# Minibinder mutations against a Streptomyces RidA family protein

This site on a Streptomyces RidA family protein presents two kinds of chemistry at once. Its strands and helices expose nonpolar side chains, while acidic residues, arginines and backbone groups lie alongside them. A binder has to cover the greasy surface while leaving those polar groups with partners or with water.

Target sequence: MFREVAERGWSVTPSGGRVLTDLRPETSNTYADRLAEETTINGRGMTDYDLPAAPHERTPLLIRRCLAYVCACLRKAHEHFGDTQVKAYVSLSFADTEEALLTSNVTFCTPLPDVRPYIPDVEAVTDAAVAEITLEDCSAWA

Starting binder, 67 residues: MRKRIVRARKVDGDILFYWREGNNLVAIIFSKKTGEVLLEEEKKNGSDEELEEFAKRVKEAWERRRR

A model of the two together, with the target as the first chain:
Amino acid sequence: MFREVAERGWSVTPSGGRVLTDLRPETSNTYADRLAEETTINGRGMTDYDLPAAPHERTPLLIRRCLAYVCACLRKAHEHFGDTQVKAYVSLSFADTEEALLTSNVTFCTPLPDVRPYIPDVEAVTDAAVAEITLEDCSAWA
Amino acid sequence: MRKRIVRARKVDGDILFYWREGNNLVAIIFSKKTGEVLLEEEKKNGSDEELEEFAKRVKEAWERRRR
């Protein structure tokens, strides 16, 4: 599932947004700007039923899954667009349920100079753990 | 109904995740380049108020080792 999305790769929307082809909606939607379009379309959950419930065991497996997916997508973006502008955002949080399982979401966007950054300071986020991943970070994920 | 919190900090070129687990504080440093767990630390009987200081100390100790 995750590998297939990365392998299918990227395309450009009519507004110029860089999006993962498999995640594009079937119908056109209206977004506030290109950044909102990209982060909405490219967003997905990375949690699956195959992970352990205990956070200590779950965290390393979930992080490795996220990085593998993210880096595969960023490499394909570089191959497709010829630059390294796309950034990934990985978030972890505890679900608001009795089990409080550790969950993760990933999205991608291309920064725009005149638009507010998607997450200006990842360390300032208080509701989740957030990491910004760039292609430079992916050197070992061949 | 206490909300469980997980936070992140940058650690040199890597990422430190930290949270409260039961009565203990847990921190894991993972490599951004490989996804490998580089360090795991626990503080027994820590409070939510101690979480940020715990994370700061883990970060500082790790960065000293790496020099």

All structures and binding outcomes here are computed predictions, not measurements. Every mutation is in the binder, and each trial is compared with the working design, the best one so far.

## Trial 1: Val6Tyr/Lys10Arg/Ile15Val/Lys32Ala

Val6Tyr/Lys10Arg/Ile15Val/Lys32Ala ranks far lower than the starting design. Val6, on the binder's first strand, originally sits against target Leu92, Ser93, Phe94 and Ala129 and shares a backbone hydrogen bond with Ala129. Tyrosine may be too bulky there, but the variant cannot be placed reliably, and no single mutation can be blamed.

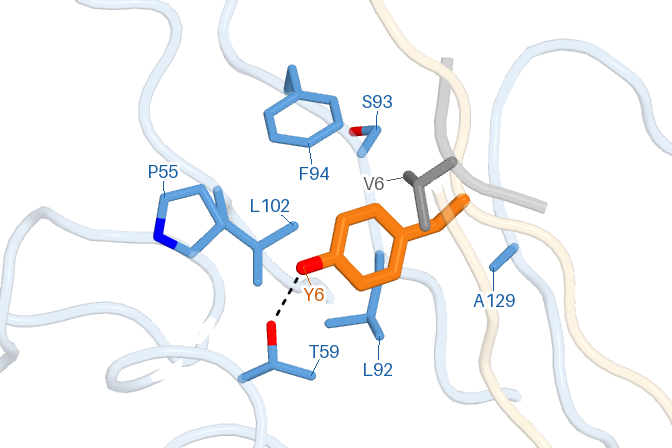
Val6Tyr near target Leu92, Phe94 and Ala129, with the old side chain gray, the new one orange and target residues blue. Throughout, dashed lines are the polar contacts of just the one model drawn; the text follows the consensus of the predictions, so the two can differ.

## Trial 2: Gly13Tyr/Gly35Ala

With the loop mutations Gly13Tyr/Gly35Ala, the design ranks lower. Gly35 only grazes the target, whereas Ala35 rests against target Arg64 and Trp141 and hydrogen-bonds to Arg64 through its backbone. Position 13 has no lasting partner before or after. Binder Lys32 loses its hydrogen bond to the backbone of target Glu132, which may outweigh the gain.

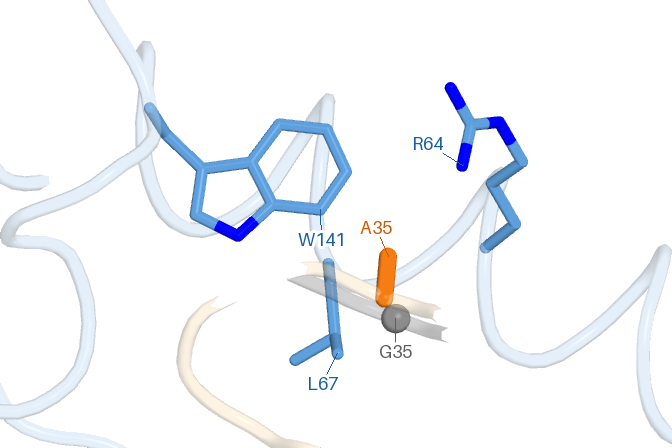
Gly35Ala beside target Arg64, Leu67 and Trp141.

## Trial 3: Lys10Tyr/Trp19Met/Lys32Tyr/Glu40Leu

Lys10Tyr/Trp19Met/Lys32Tyr/Glu40Leu ranks much lower. In the working design, Lys10 contacts target Glu123, Trp19 covers target Pro55 and Phe94, Lys32 forms a salt bridge with target Asp137, and Glu40 hydrogen-bonds to target His56. Removing these charges along with a broad ring plausibly costs too much, though there is no dependable model of the new complex to check.

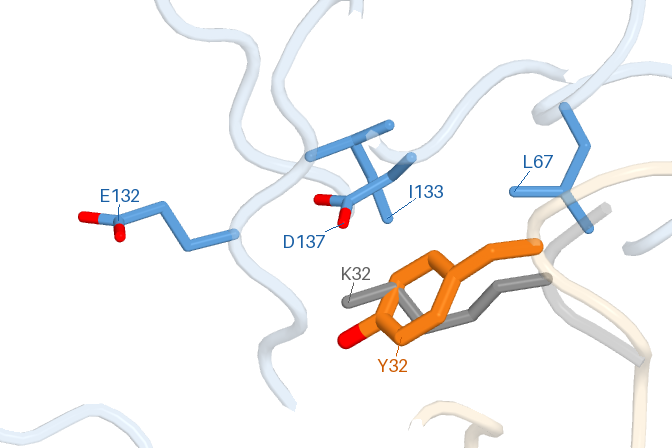
Lys32Tyr with target Glu132, Ile133 and Asp137.

## Trial 4: Ile5Tyr/Arg7Pro/Ala8Leu/Arg9Trp

Rewriting the first strand as Ile5Tyr/Arg7Pro/Ala8Leu/Arg9Trp sends the rank far lower. Beforehand, binder Arg7 lies against target Thr126 and binder Ala8 against target Ala129; afterward, the binder's position is uncertain. Proline lacks a backbone NH and could distort the strand, while the larger neighbors could crowd it.

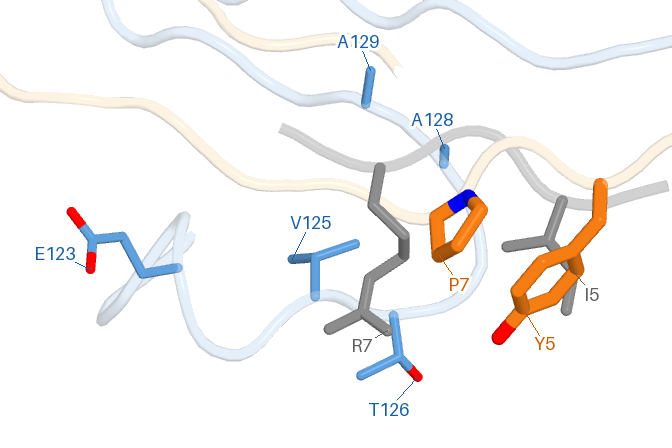
Ile5Tyr/Arg7Pro near target Glu123, Thr126 and Ala129.

## Trial 5: Arg9Met/Lys32Ala

The Arg9Met/Lys32Ala variant ranks lower. Met9 contacts target Glu123 more fully than arginine does. Ala32 still touches target Asp137 but gives up the salt bridge and the hydrogen bond to target Glu132. Binder Lys10 takes over both, losing its backbone bond to Glu123. Binder Arg7 and Phe17 also part from target Thr126 and Ala129, respectively, so the exchange seems to carry a cost.

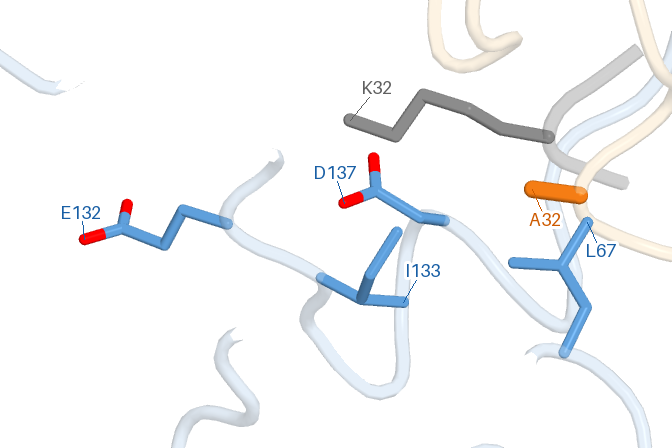
Lys32Ala beside target Glu132, Ile133 and Asp137.

## Trial 6: Arg9Met/Gly13Tyr

Arg9Met/Gly13Tyr leaves the rank about the same, and the starting sequence remains the working design. Met9 again settles against target Glu123, and Tyr13 finds no stable contact. Binder Phe30 trades target Leu67 for Thr59 and Pro60. The pair is tolerated, which hints that Arg9Met alone does not explain the drop in trial 5.

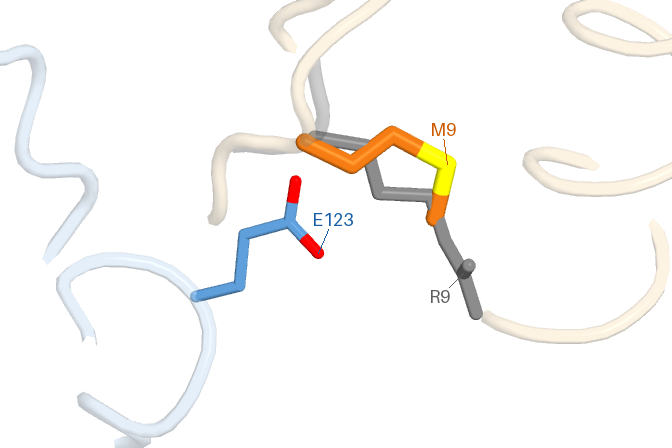
Arg9Met next to target Glu123.

## Trial 7: Gly13Tyr/Lys32Ala/Gly35Ala

Gly13Tyr/Lys32Ala/Gly35Ala ranks higher and becomes the working design. Tyr13 now hydrogen-bonds to target Glu136 and lies against it and Asp137. Ala35 meets target Arg64 and Leu67. As Ala32 relinquishes the bonds to target Glu132 and Asp137, binder Lys10 again picks them up.

Only Lys32Ala separates this variant from trial 2, so it helps in this background, although it accompanies a decline in trial 5. A reasonable inference is that shortening residue 32 pays when both Lys10 and Tyr13 can engage the acidic patch.

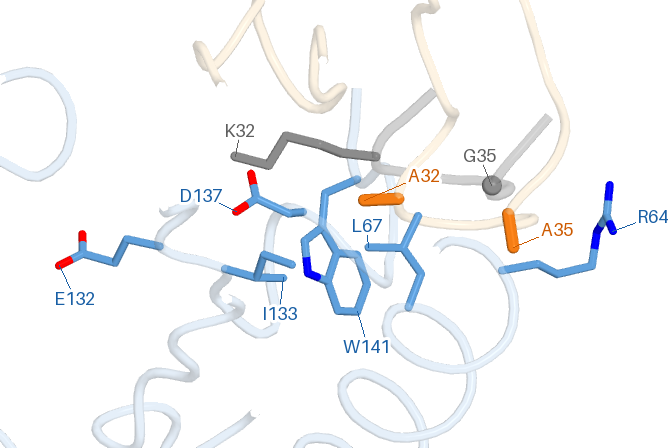
Lys32Ala/Gly35Ala with target Arg64, Leu67, Glu132 and Asp137.

## Trial 8: Lys3Ile/Phe30Tyr

After Lys3Ile/Phe30Tyr, the design ranks far lower. Phe30, on the binder's third strand, covers target Pro60, Ile63 and Leu67, but Tyr30 keeps only Ile63. Position 3 loses just a glancing contact with target Asp127. A hydroxyl on a nonpolar helix face is the likelier problem, though the mutations are not tested separately.

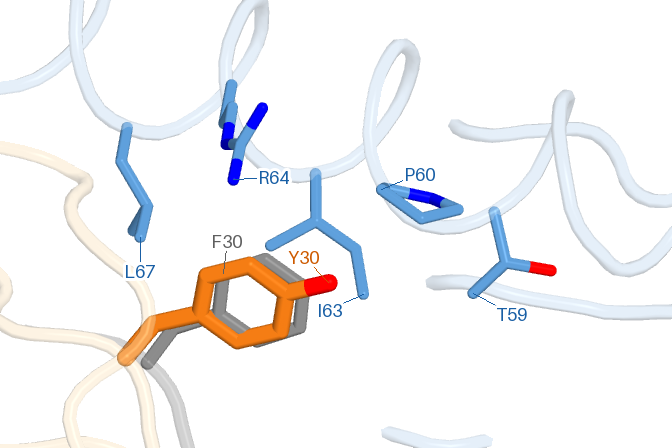
Phe30Tyr near target Pro60, Ile63 and Leu67.

## Trial 9: Ile15Val/Val37Pro

Ile15Val/Val37Pro ranks higher, and both mutations carry forward. On the second strand, the shorter Val15 only brushes target Ala131 and Ile133, where isoleucine sits snugly. Loop position 37 has no persistent contact either way. Elsewhere, binder Arg7 gains a hydrogen bond to the backbone of target Thr126, and binder Phe30 and Ala35 reach target Arg64 and Ala68, respectively. Less bulk or a stiffer loop may let the binder seat better.

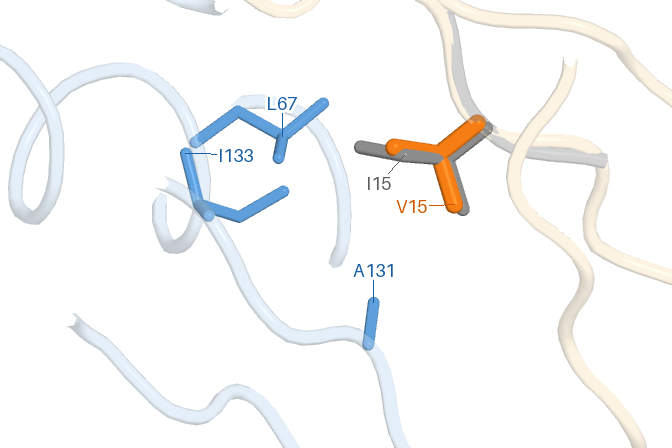
Ile15Val with target Leu67, Ala131 and Ile133.

## Trial 10: Arg9Pro/Ala35Ser

A much lower rank follows Arg9Pro/Ala35Ser. Ser35 keeps alanine's contacts with target Arg64 and Ala68 and adds a hydrogen bond to the Ala68 backbone. Pro9, however, largely withdraws from target Glu123, and binder Arg7 loses its hold on target Thr126. Proline probably disturbs the first strand by more than the new bond can repay.

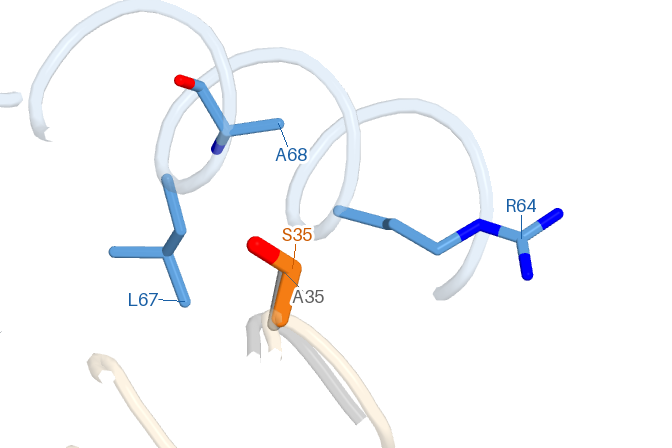
Ala35Ser beside target Arg64, Leu67 and Ala68.

## Trial 11: Ile5Met/Glu21Lys/Ser31Ala

Ile5Met/Glu21Lys/Ser31Ala ranks far lower. In the working design, Glu21 rests on target Pro55, while Ile5 and Ser31 merely skim target Phe94 and Leu67. The variant has no trustworthy placement, and these modest contacts do not explain so large a fall.

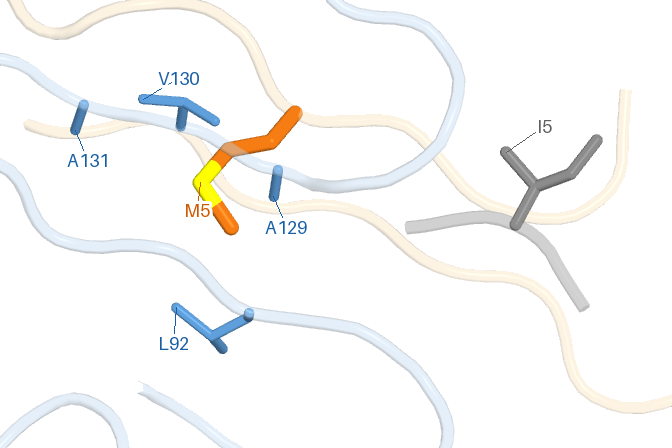
Ile5Met, with the variant overlaid on the earlier design's pose, near target Leu92, Ala129, Val130 and Ala131.

## Trial 12: Val6Trp/Trp19Thr

With Val6Trp/Trp19Thr, the binder ranks much lower. Trp6 touches target Leu92, Phe94 and Leu102 but lacks valine's backbone hydrogen bond with target Ala129. Thr19 hardly reaches Phe94 and loses target Thr59, both of which Trp19 covers. Bulk at position 6 may pry the strand away while the smaller residue 19 leaves nonpolar surface bare.

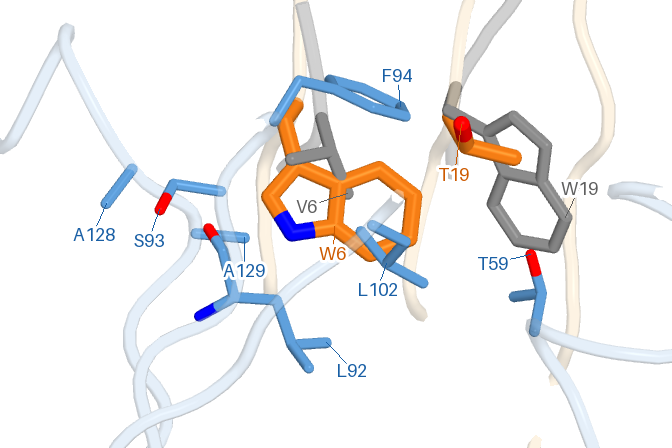
Val6Trp/Trp19Thr among target Thr59, Leu92, Phe94, Leu102 and Ala129.

## Trial 13: Arg7Lys/Tyr13Gly

Arg7Lys/Tyr13Gly ranks lower. Arg7 hydrogen-bonds to the backbone of target Val125 and Thr126, and lysine, lacking the branched guanidinium group, reproduces neither bond. Gly13 gives up tyrosine's hydrogen bond to target Glu136 and most of its contact with target Asp137 and Ala140. Either loss could account for the decline.

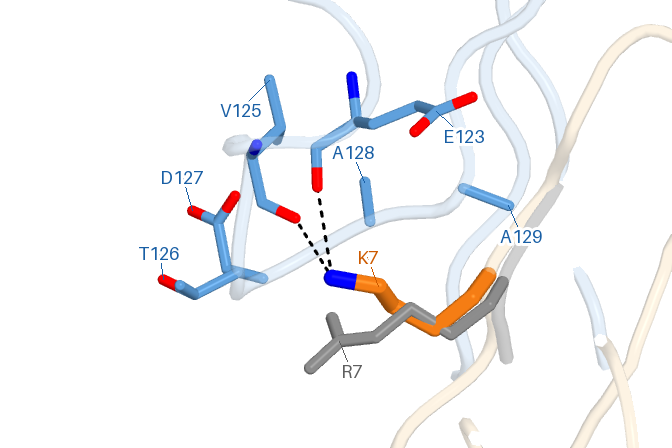
Arg7Lys near target Glu123, Val125, Thr126 and Ala129.

## Trial 14: Glu21Gln/Ala27Gly/Ala61Glu

Glu21Gln/Ala27Gly/Ala61Glu ranks roughly level with the working design and is not kept. Residue 21, on the binder's second strand, shifts from target Pro55 to His56. Binder positions 27, in the third strand, and 61, in the helix, stay off the interface. Swapping one contact for another fits the flat result.

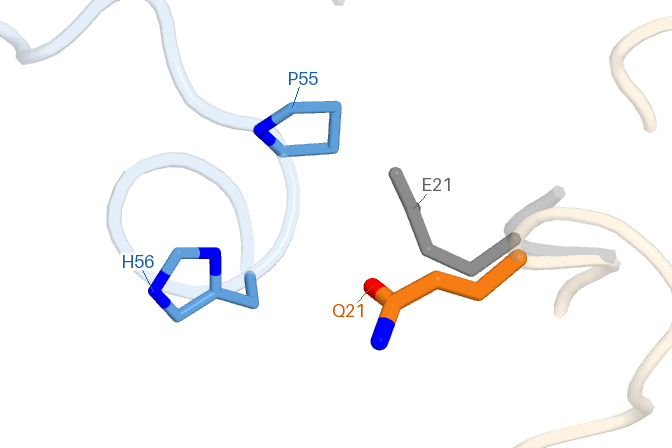
Glu21Gln beside target Pro55 and His56.

## Trial 15: Glu21Gln/Lys43Leu/Leu51Phe/Ala61Glu

The Glu21Gln/Lys43Leu/Leu51Phe/Ala61Glu variant ranks higher and replaces the working design. Gln21 keeps target Pro55 and adds His56, while binder Val6 and Trp19 both gain target Leu102. Binder positions 43, 51 and 61 make no sustained contact with the target. Because trial 14 shares Glu21Gln/Ala61Glu, the difference lies in Lys43Leu, Leu51Phe or the retention of Ala27, perhaps acting through the binder's own fold.

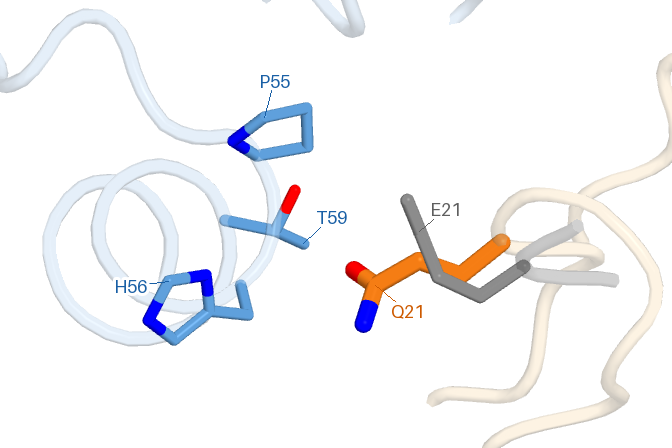
Glu21Gln with target Pro55, His56 and Thr59.

## Trial 16: Phe17Asn/Lys33Ile

Phe17Asn/Lys33Ile ranks far lower. Phe17, on the binder's second strand, spans target Ile63, Leu92 and Ala129, and binder loop residue Lys33 hydrogen-bonds with target Arg75 and Ala140. Small, polar asparagine probably suits that nonpolar patch poorly, and isoleucine has no side-chain donor for the Ala140 backbone. The new complex is too uncertain to separate these effects.

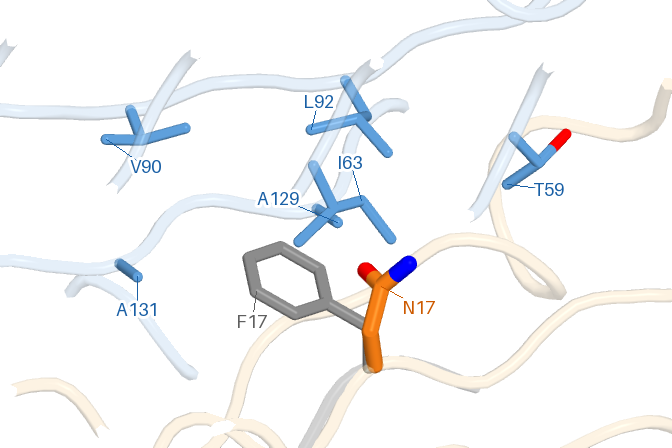
Phe17Asn, with the variant overlaid on the earlier design's pose, near target Ile63, Leu92 and Ala129.

## The resulting design

The best design comes from trial 15 and carries Gly13Tyr/Ile15Val/Glu21Gln/Lys32Ala/Gly35Ala/Val37Pro/Lys43Leu/Leu51Phe/Ala61Glu. It ranks far higher than the start, and its interface is predicted with confidence.

Final sequence: MRKRIVRARKVDYDVLFYWRQGNNLVAIIFSAKTAEPLLEEELKNGSDEEFEEFAKRVKEEWERRRR

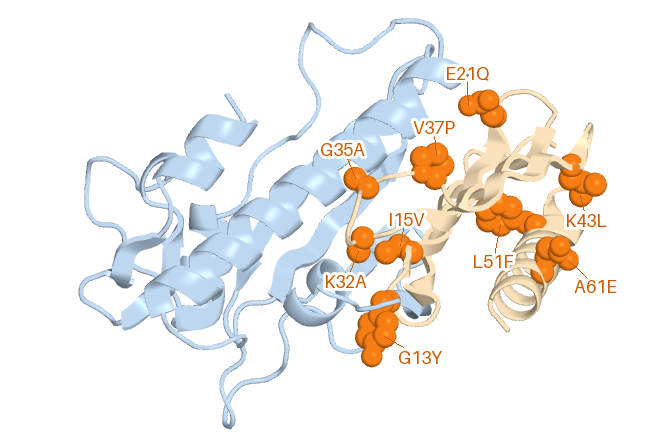
The whole final complex, with the target pale blue, the binder pale orange and side chains that differ from the start as orange spheres.

## What this target wants from a binder

The predictions favor a nonpolar center. Compact binder Val6 fits against target Leu92, Phe94, Leu102 and Ala129. Binder aromatics cover the adjoining target surface: Phe17 on Ile63 and Leu92, Trp19 on Thr59 and Leu102, and Phe30 on Pro60, Ile63 and Leu67.

Around that center, they favor hydrogen-bond donors and complementary charges. Binder Arg7 and Lys33 reach the target backbone at Thr126 and Ala140, and binder Arg9 and Glu36 pair with target Glu123 and Arg64. Target Glu136 and Asp137 are best served by binder Tyr13 and Lys10, with small alanines at binder positions 32 and 35. Those loop mutations are favored as a set, and changes away from the interface also merit testing in combination.

The predictions disfavor variants with a large ring at binder position 6, proline in the first strand, added polarity at 17 or 30, or a smaller side chain at 19. Each of these was tried alongside other mutations, so the individual cautions remain inferences.